Client: The target is the bacterial flagellar secretion chaperone FliS: MDNYKSIQIETATPERLLLMLYDGAIRFLNVAIQAIEDKQIETTHNNLLKAEAIIIELMSVLNFEVGGEISKNLFSLYDFMYRHLVQANIKKDADMVREVVGLLSDLRKTWAEAAIIAGQMRKDGKLGEQPGPTTGAITFAG

The starting nanobody, numbered sequentially along its chain: QVQLQESGGGLVQPGGSLRLSCAASGTIISNNVMGWYRQAPGKERELVASIFRLGTAFYAESVEGRFTISRDNVKNTLYLQMNSLKPEDTAMYYCRDYNSDSWGQGTQVTVSS

This is the structural model for those sequences.
């Protein structure tokens, strides 16, 4: 009768793993913005490269077989962000970096909402088997 | 079947170092998202560090600058190098493979004077 007191274990859902990547990229980009304004060229370069690497990680987890058009659209958007940051680095243009921060922040918000919806649907059990609209677009299974 | 076996825990003084190992079988970890978690008595299990497919690593704020996650693809082993250990780092440490959603059994780290 004490089975309801089972161990509470925090798990990382696909949405949570994506949020980690988004938060990391946004953090590096914010450092880069400040470094551009302070004319710290090495810090700018290093932090933009770190954010670019995270964008490549994001591209690597796209599931085109299951995600279809959503995965294609995300790939195109990530490709734009990557190329935009390369140009921002060449031009040392903080406004271009801020544009990418805005896009990542909007996407993060969408994934956070998807995580809430998926959690509620699982709790209700009734809508249960249907993933959120973008859940099938990603896989960490390799 | 994926199996993860942690080792390297123990008793250490504050300021000391330990290196945790997580030997994996049934998967090739070089392409996986892998993580280290810890659980202190009376607390929820928390993420300590993770490493993504292409080598990007993340750390909890409380350990950043002190801990380093890495892997050895030849030995198929995940590592956590823990430096400048504090009593607050005392916990059971678990290895996780996100690709298979597998956990190890844990290794105890105790930091006490």
């Amino acid at each position: 009768m004490d089975n309801y007191k089972s161990i509470q274990i925090e798990t990382a859902t696909p949405e949570r793993l994506l949020l980690m990547l988004y938060d990391g990229a946004i953090r590096f980009l914010n450092v880069a913005i400040q470094a551009i304004e302070d004319k710290q060229i090495e810090t700018t370069h290093n932090n933009l490269l770190k954010a670019e690497a995270i964008i490549i990680e994001l591209m690597s987890v796209l599931n085109f077989e299951v995600g279809g058009e959503i995965s294609k659209n995300l790939f195109s958007l990530y490709d734009f962000m990557y190329r935009h940051l390369v140009q921002a680095n060449i031009k040392k243009d903080a406004d271009m970096v801020r544009e990418v921060v805005g896009l990542l922040s909007d996407l993060r918000k969408t994934w956070a909402e998807a995580a809430i919806i998926a959690g509620q649907m699982r709790k209700d059990g009734k809508l249960g088997e249907q993933p959120g609209p973008t859940t099938g677009a990603i896989t960490f299974a390799g | 079947q994926v199996q993860l076996q942690e080792s390297g825990g123990g008793l250490v003084q504050p300021g000391g170092s330990l290196r945790l190992s997580c030997a994996a079988s049934g998967t090739i970890i070089s392409n996986n998202v892998m993580g280290w978690y810890r659980q202190a008595p009376g607390k929820e299990r928390e993420l300590v560090a993770s490493i993504f497919r292409l080598g990007t690593a993340f750390y909890a704020e409380s350990v950043e600058g002190r801990f380093t996650i890495s892997r050895d693809n030849v030995k198929n082993t995940l590592y956590l190098q823990m430096n400048s250990l504090k009593p607050e780092d005392t916990a059971m440490y678990y290895c996780r493979d996100y690709n298979s959603d597998s956990w190890g059994q844990g290794t105890q780290v105790t930091v006490s004077s």

Consultant: Every structure and binding outcome here is computed rather than measured.

Client: The first step is F52→E, in the nanobody's CDR2. What happens?

Consultant: By the model, the nanobody becomes less likely to bind. F52 rests against the target's L17, M20, L21 and F140, and with glutamate there is no reliable pose. A charged group probably suits this oily patch poorly. The start remains the running best.

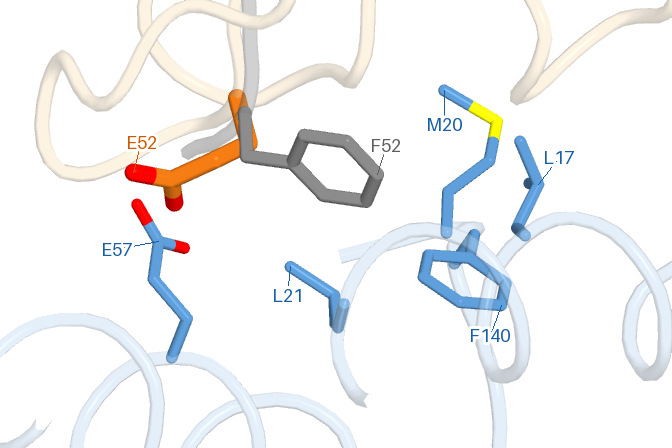
F52→E laid onto the earlier pose near L17, M20, L21 and F140, with the old side chain gray, the new one orange and target residues blue. Each close-up shows one of several predicted models, with close polar atoms joined by dashes; only those that persist from model to model count as bonds in the text.

Client: What about R53→Y in CDR2, with R96→L and Y98→V in CDR3?

Consultant: That variant is also less likely to bind, by the model, and is dropped. R53 hydrogen-bonds to the backbone of target S60, R96 grazes target T11 and A12, and Y98 lies against target A12 and L17. The variant has no dependable placement, and the three edits cannot be judged separately.

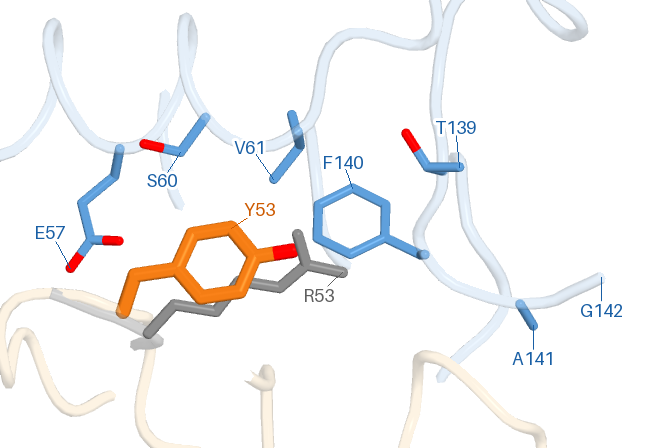
R53→Y beside target E57, S60, V61 and F140.

Client: And F52→A, F58→M and N99→F together?

Consultant: The model rates this far less likely to bind. In the start, F58 joins F52 on the target's M20 and L21 and also reaches I54, while N99 meets target A141. No convincing complex emerges. Alanine may leave the hydrophobic patch uncovered, though the other edits could contribute.

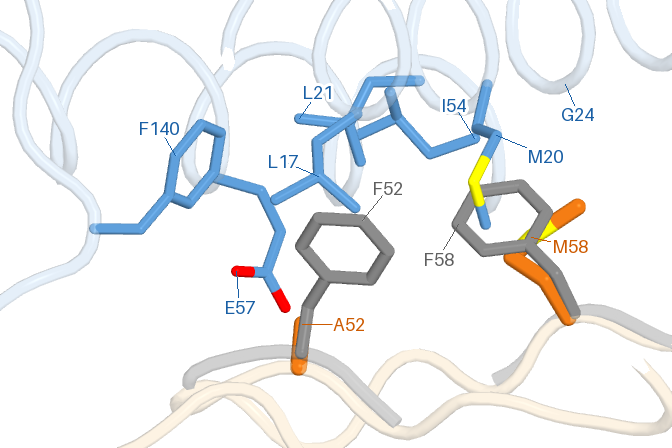
F58→M and F52→A laid onto the earlier pose near target L17, M20, L21 and I54.

Client: How does Y98→L do alone?

Consultant: It is about as likely to bind as the start, by the model. Leucine keeps the contact with target L17 but gives up A12, and binder R53 loses its hydrogen bond to target S60. The tyrosine ring seems dispensable here, but the start stays the running best.

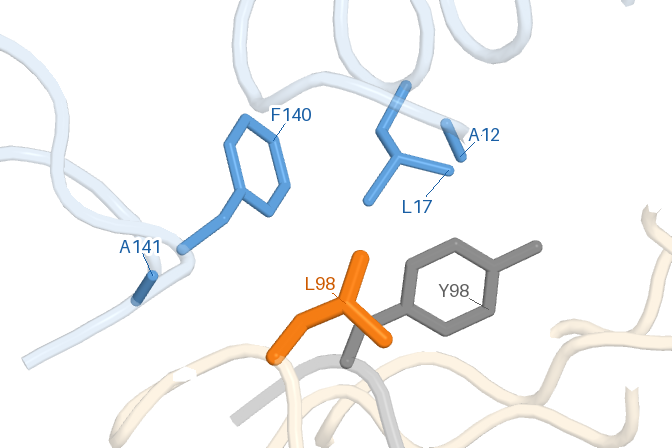
Y98→L near target A12, L17, F140 and A141.

Client: The next step combines F52→H, G55→M and N99→M.

Consultant: Binding becomes far less likely in the model, which cannot place the nanobody with confidence. Histidine brings a more polar ring to the oily patch under F52. G55 hydrogen-bonds through its backbone to target E57, and a side chain might strain that turn. Either could matter, as could the edit beside target A141.

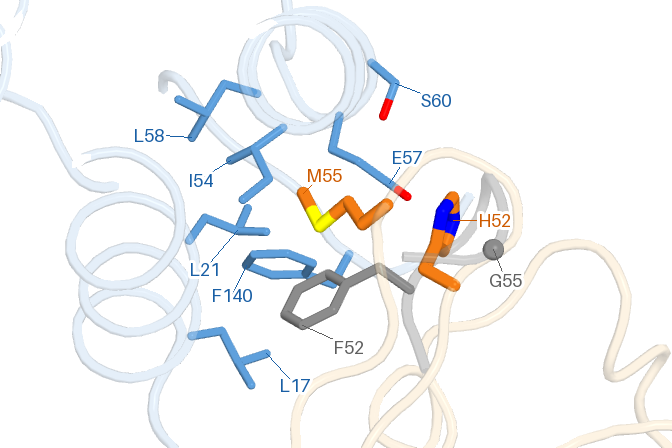
F52→H and G55→M laid onto the earlier pose near target L17, L21, E57 and F140.

Client: What comes of V33→I in CDR1, with F52→A and Y98→H?

Consultant: This one is far less likely to bind, by the model. V33 and F52 both touch target F140, and Y98 shares target L17 with F52, so the edits all disturb one hydrophobic cluster. No trustworthy pose remains. F52→A is again a suspect, but is not isolated.

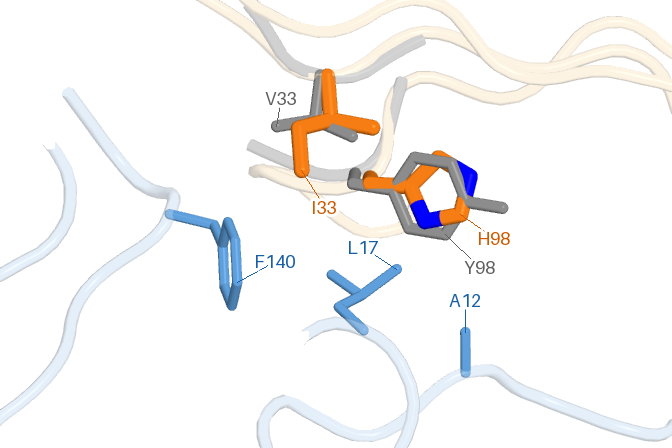
Y98→H and V33→I laid onto the earlier pose near target A12, L17 and F140.

Client: And F58→M, Y98→L and N99→R?

Consultant: The model makes this design far more likely to bind, and it becomes the running best with all three edits. M58 keeps target L21 while letting go of M20 and I54. L98 covers target A12 and L17, and R99 reaches target F140 as well as A141. Elsewhere, binder F52 gains contact with target E57, and the backbone of binder Y59 hydrogen-bonds to target R27.

Flexible methionine may let CDR2 settle better than a rigid ring does. Y98→L alone changes little, so the gain presumably involves the other edits or the combination.

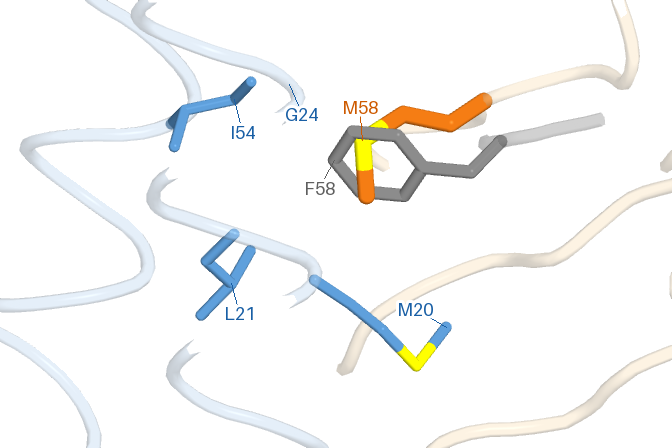
F58→M beside target M20, L21, G24 and I54.

Client: From that design, what does T56→L do in CDR2?

Consultant: It leaves the nanobody far less likely to bind, by the model, with no settled pose. T56 hydrogen-bonds to target E57 through both its backbone and its side chain. Leucine has no hydroxyl and is bulkier, so it probably deprives the carboxylate of a partner and crowds the loop.

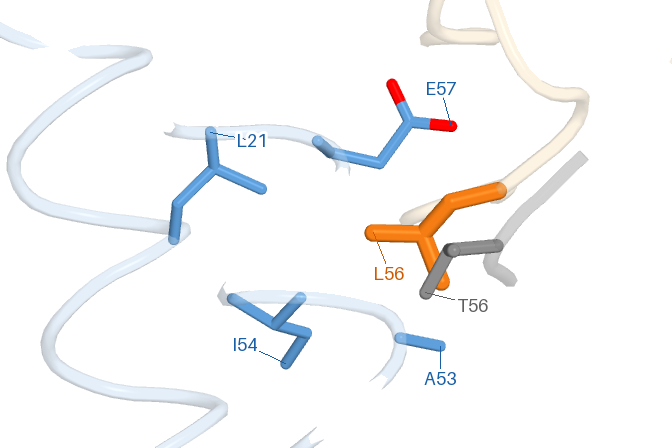
T56→L near target L21, A53, I54 and E57.

Client: What about S50→Y, R53→S and R96→I?

Consultant: By the model, binding is far less likely. In the running best, S50 only brushes target M20, R53 hydrogen-bonds to target E57 and S60, and R96 to the backbone of target E10. The variant cannot be positioned reliably. Removing both arginines takes away long hydrogen-bond donors, and tyrosine may not fit, but their shares are unknown.

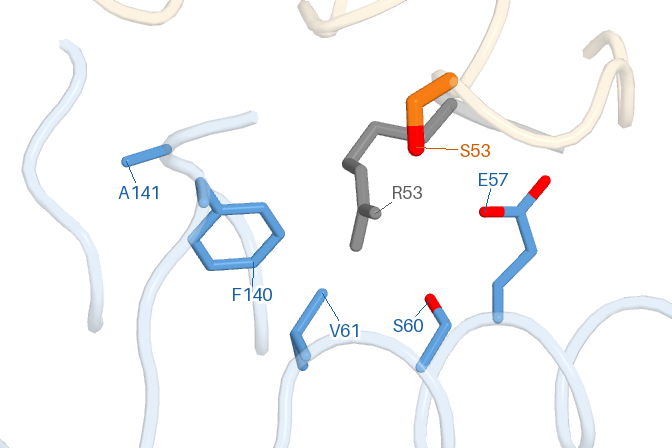
R53→S laid onto the earlier pose near target E57, S60, V61 and F140.

Client: And V33→N by itself?

Consultant: The model finds it far less likely to bind. V33 now sits against the target's L17 and F140, and asparagine yields no credible pose. Although similar in size, it carries a polar amide, which probably finds no partner between those hydrocarbon side chains.

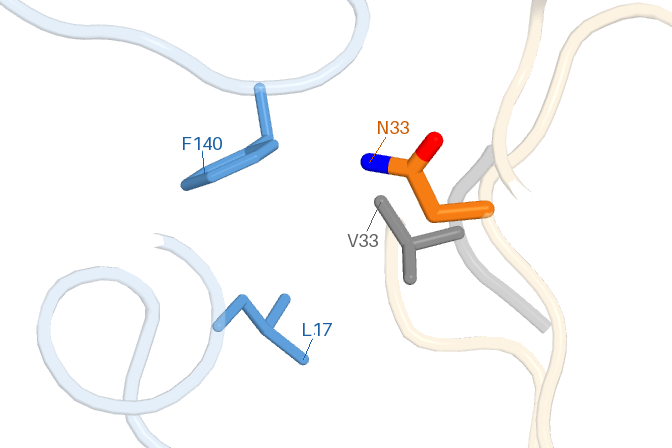
V33→N beside target L17 and F140.

Client: How does L54→Y fare, in CDR2?

Consultant: It is more likely to bind, by the model, and is carried forward as the running best. Like leucine, tyrosine lies against target I56, E57 and S60, with a backbone hydrogen bond to E57. The pose shifts, however, bringing in the nanobody's framework: Y37 meets target A12, while L47 touches target L17 and hydrogen-bonds through its backbone to target T11.

In exchange, binder V33 leaves target L17, binder F52 leaves target M20, and binder Y59 loses its bond to target R27. The broad ring may favor this new seating, though its own contacts do not explain the gain.

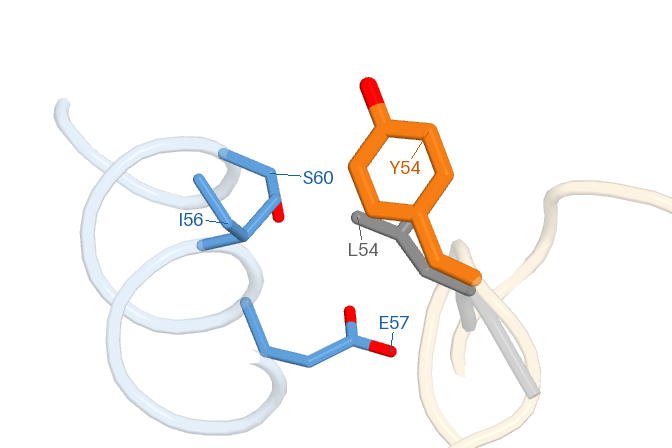
L54→Y against target I56, E57 and S60.

Client: Next come R53→G, Y54→V and Y59→Q, all in CDR2.

Consultant: Together they make binding far less likely in the model, and no clear pose survives. In the running best, R53 hydrogen-bonds to the backbone of target S60, T139, F140 and G142, linking a helix to the tail. Glycine cannot span that gap, and valine offers the helix less surface than Y54. Y59 hardly meets target M20, so the other two edits are likelier causes.

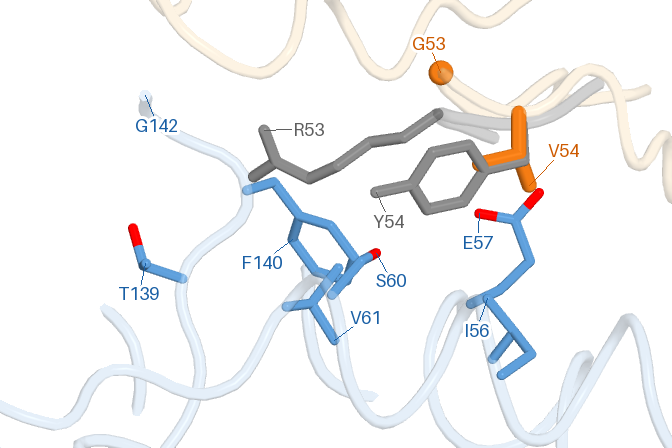
R53→G and Y54→V laid onto the earlier pose near target I56, E57, S60 and F140.

Client: What happens with F52→G, R96→K and R99→S?

Consultant: This variant is far less likely to bind, by the model, and has no dependable pose. Glycine removes the ring that contacts target L17, L21, E57 and F140, a plausible cause. But R96's hydrogen bond to the backbone of target A12 and R99's contact with target A141 are also at stake.

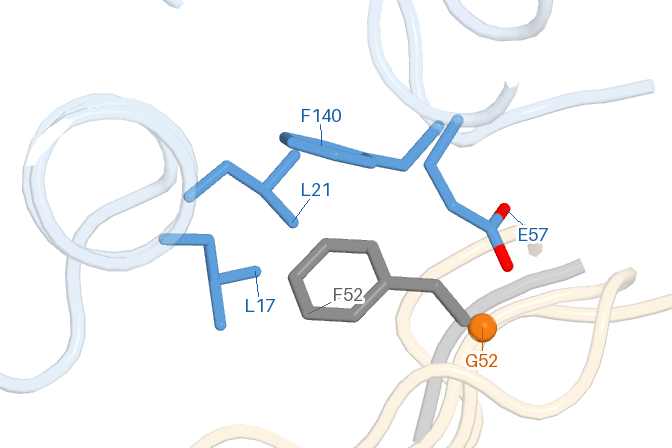
F52→G laid onto the earlier pose near target L17, L21, E57 and F140.

Client: And R99→N, which restores the starting residue?

Consultant: The modelled likelihood of binding is essentially unchanged, so the running best keeps R99. Asparagine still touches target A141 and adds a hydrogen bond to the backbone of target G142, while binder L47 loses its bond to target T11. A positive charge seems unnecessary here. That points toward F58→M in the earlier gain, although it is not tested alone.

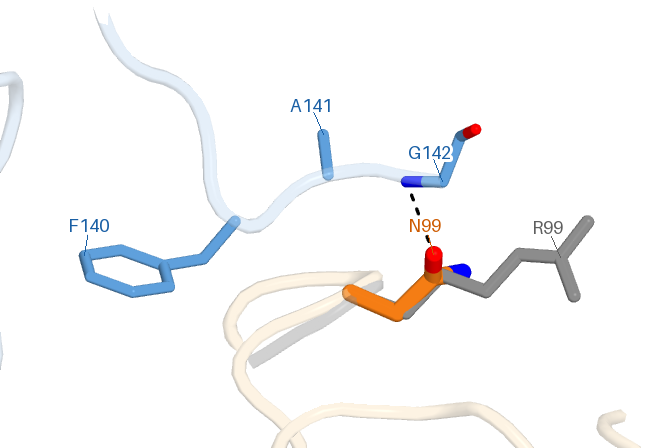
R99→N near target F140, A141 and G142.

Client: What about F52→L, R53→M and R99→F?

Consultant: The model judges this far less likely to bind and finds no convincing placement. Leucine keeps position 52 hydrophobic but lacks the ring. Methionine approaches R53's length without its ability to donate hydrogen bonds to the target's backbone, and phenylalanine replaces a polar residue beside target A141. No single edit can be blamed.

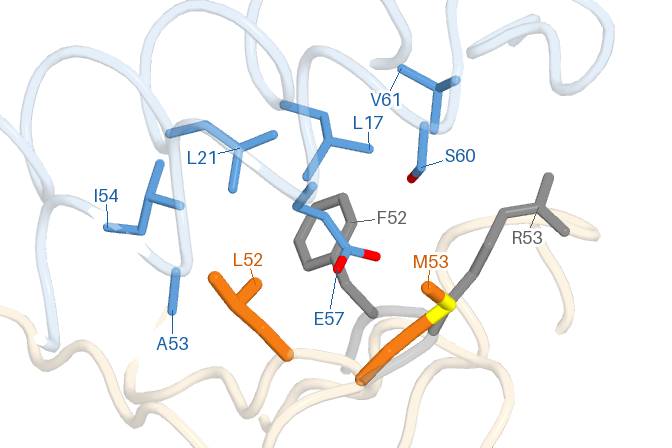
R53→M and F52→L near target L17, L21, E57 and S60.

Client: How does F52→I do on its own?

Consultant: Far less likely to bind is the model's verdict, again without a reliable pose. Isoleucine is hydrophobic, so that property alone appears insufficient. The flat phenyl ring probably fits among target L17, L21, E57 and F140 in a way a shorter, branched chain cannot.

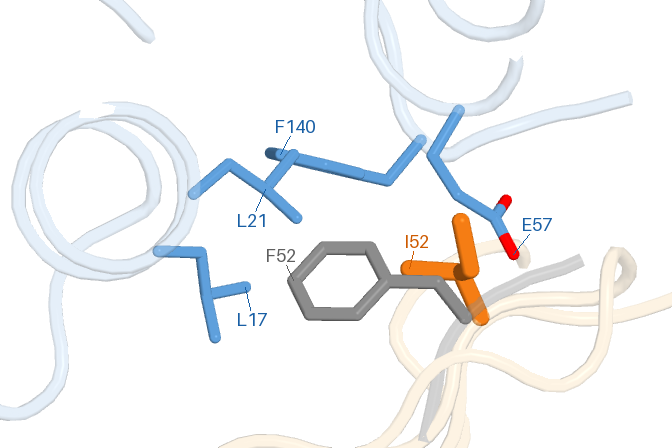
F52→I laid onto the earlier pose near target L17, L21, E57 and F140.

Client: And Y54→M?

Consultant: By the model, it is far less likely to bind. Methionine keeps the same contacts with target I56, E57 and S60, but the pose shifts. Binder Y37 leaves target A12, and binder L47 leaves target T11 and L17. These are the framework contacts that arrive with tyrosine, suggesting that this position influences how the whole nanobody sits. The local contacts do not explain the size of the drop.

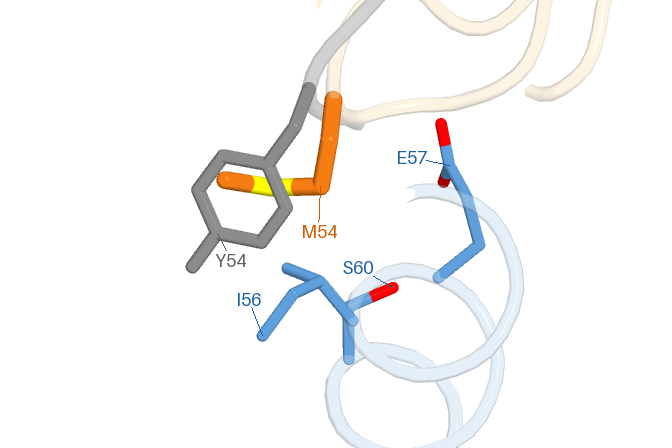
Y54→M against target I56, E57 and S60.

Client: What does Y54→R do?

Consultant: It makes the nanobody far less likely to bind, by the model, leaving no trustworthy pose. Arginine might be expected to pair with target E57, but Y54's bond to that residue comes from its backbone. Its side chain lies along the helix, where a firm, uncharged shape seems to serve better than a long, flexible one.

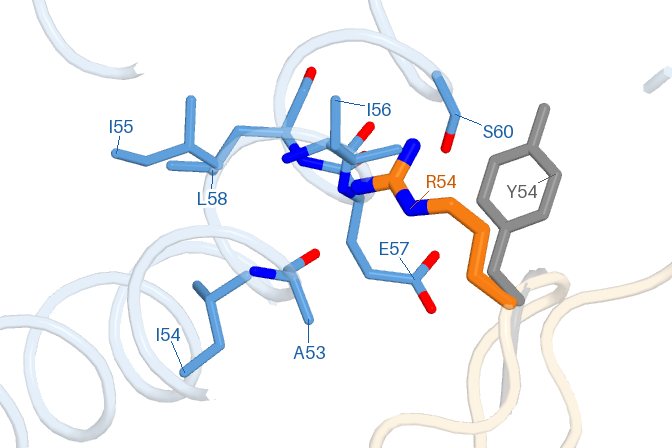
Y54→R laid onto the earlier pose near target I56, E57 and S60.

Client: Which design is best overall?

Consultant: The one carrying L54→Y, F58→M, Y98→L and N99→R. By the model it is far more likely to bind than the start, though its predicted interface is only moderately confident.

Its sequence is: QVQLQESGGGLVQPGGSLRLSCAASGTIISNNVMGWYRQAPGKERELVASIFRYGTAMYAESVEGRFTISRDNVKNTLYLQMNSLKPEDTAMYYCRDLRSDSWGQGTQVTVSS

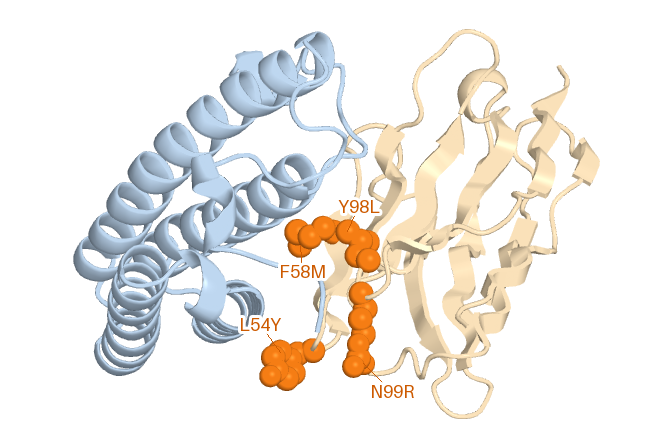
The whole final complex, with the target pale blue, the binder pale orange and side chains that differ from the start as orange spheres.

Client: So what does FliS want from a binder?

Consultant: The predictions favor hydrophobic cover for the target's L17, M20, L21 and F140. On the binder, that means phenylalanine at 52, a small nonpolar residue such as valine at 33, and methionine at 58, whose support comes from a combined step.

They also favor hydrogen bonds to target E57 from the backbone of binder residues 53 to 56 and from the T56 hydroxyl. Tyrosine does best among the residues tried at 54. R53, which ties target S60 to the tail, looks worth keeping, as do G55 and R96, though these are only changed alongside other edits. The framework adds support through Y37, E46 and L47 around target T11, A12 and L17, and through a salt bridge from E64 to target R27.

Binder positions 98 and 99 seem more forgiving, accepting tyrosine or leucine and asparagine or arginine respectively. The predictions argue against replacing F52, even with another hydrophobic residue, and against a polar amide at 33, leucine at 56, or methionine or arginine at 54.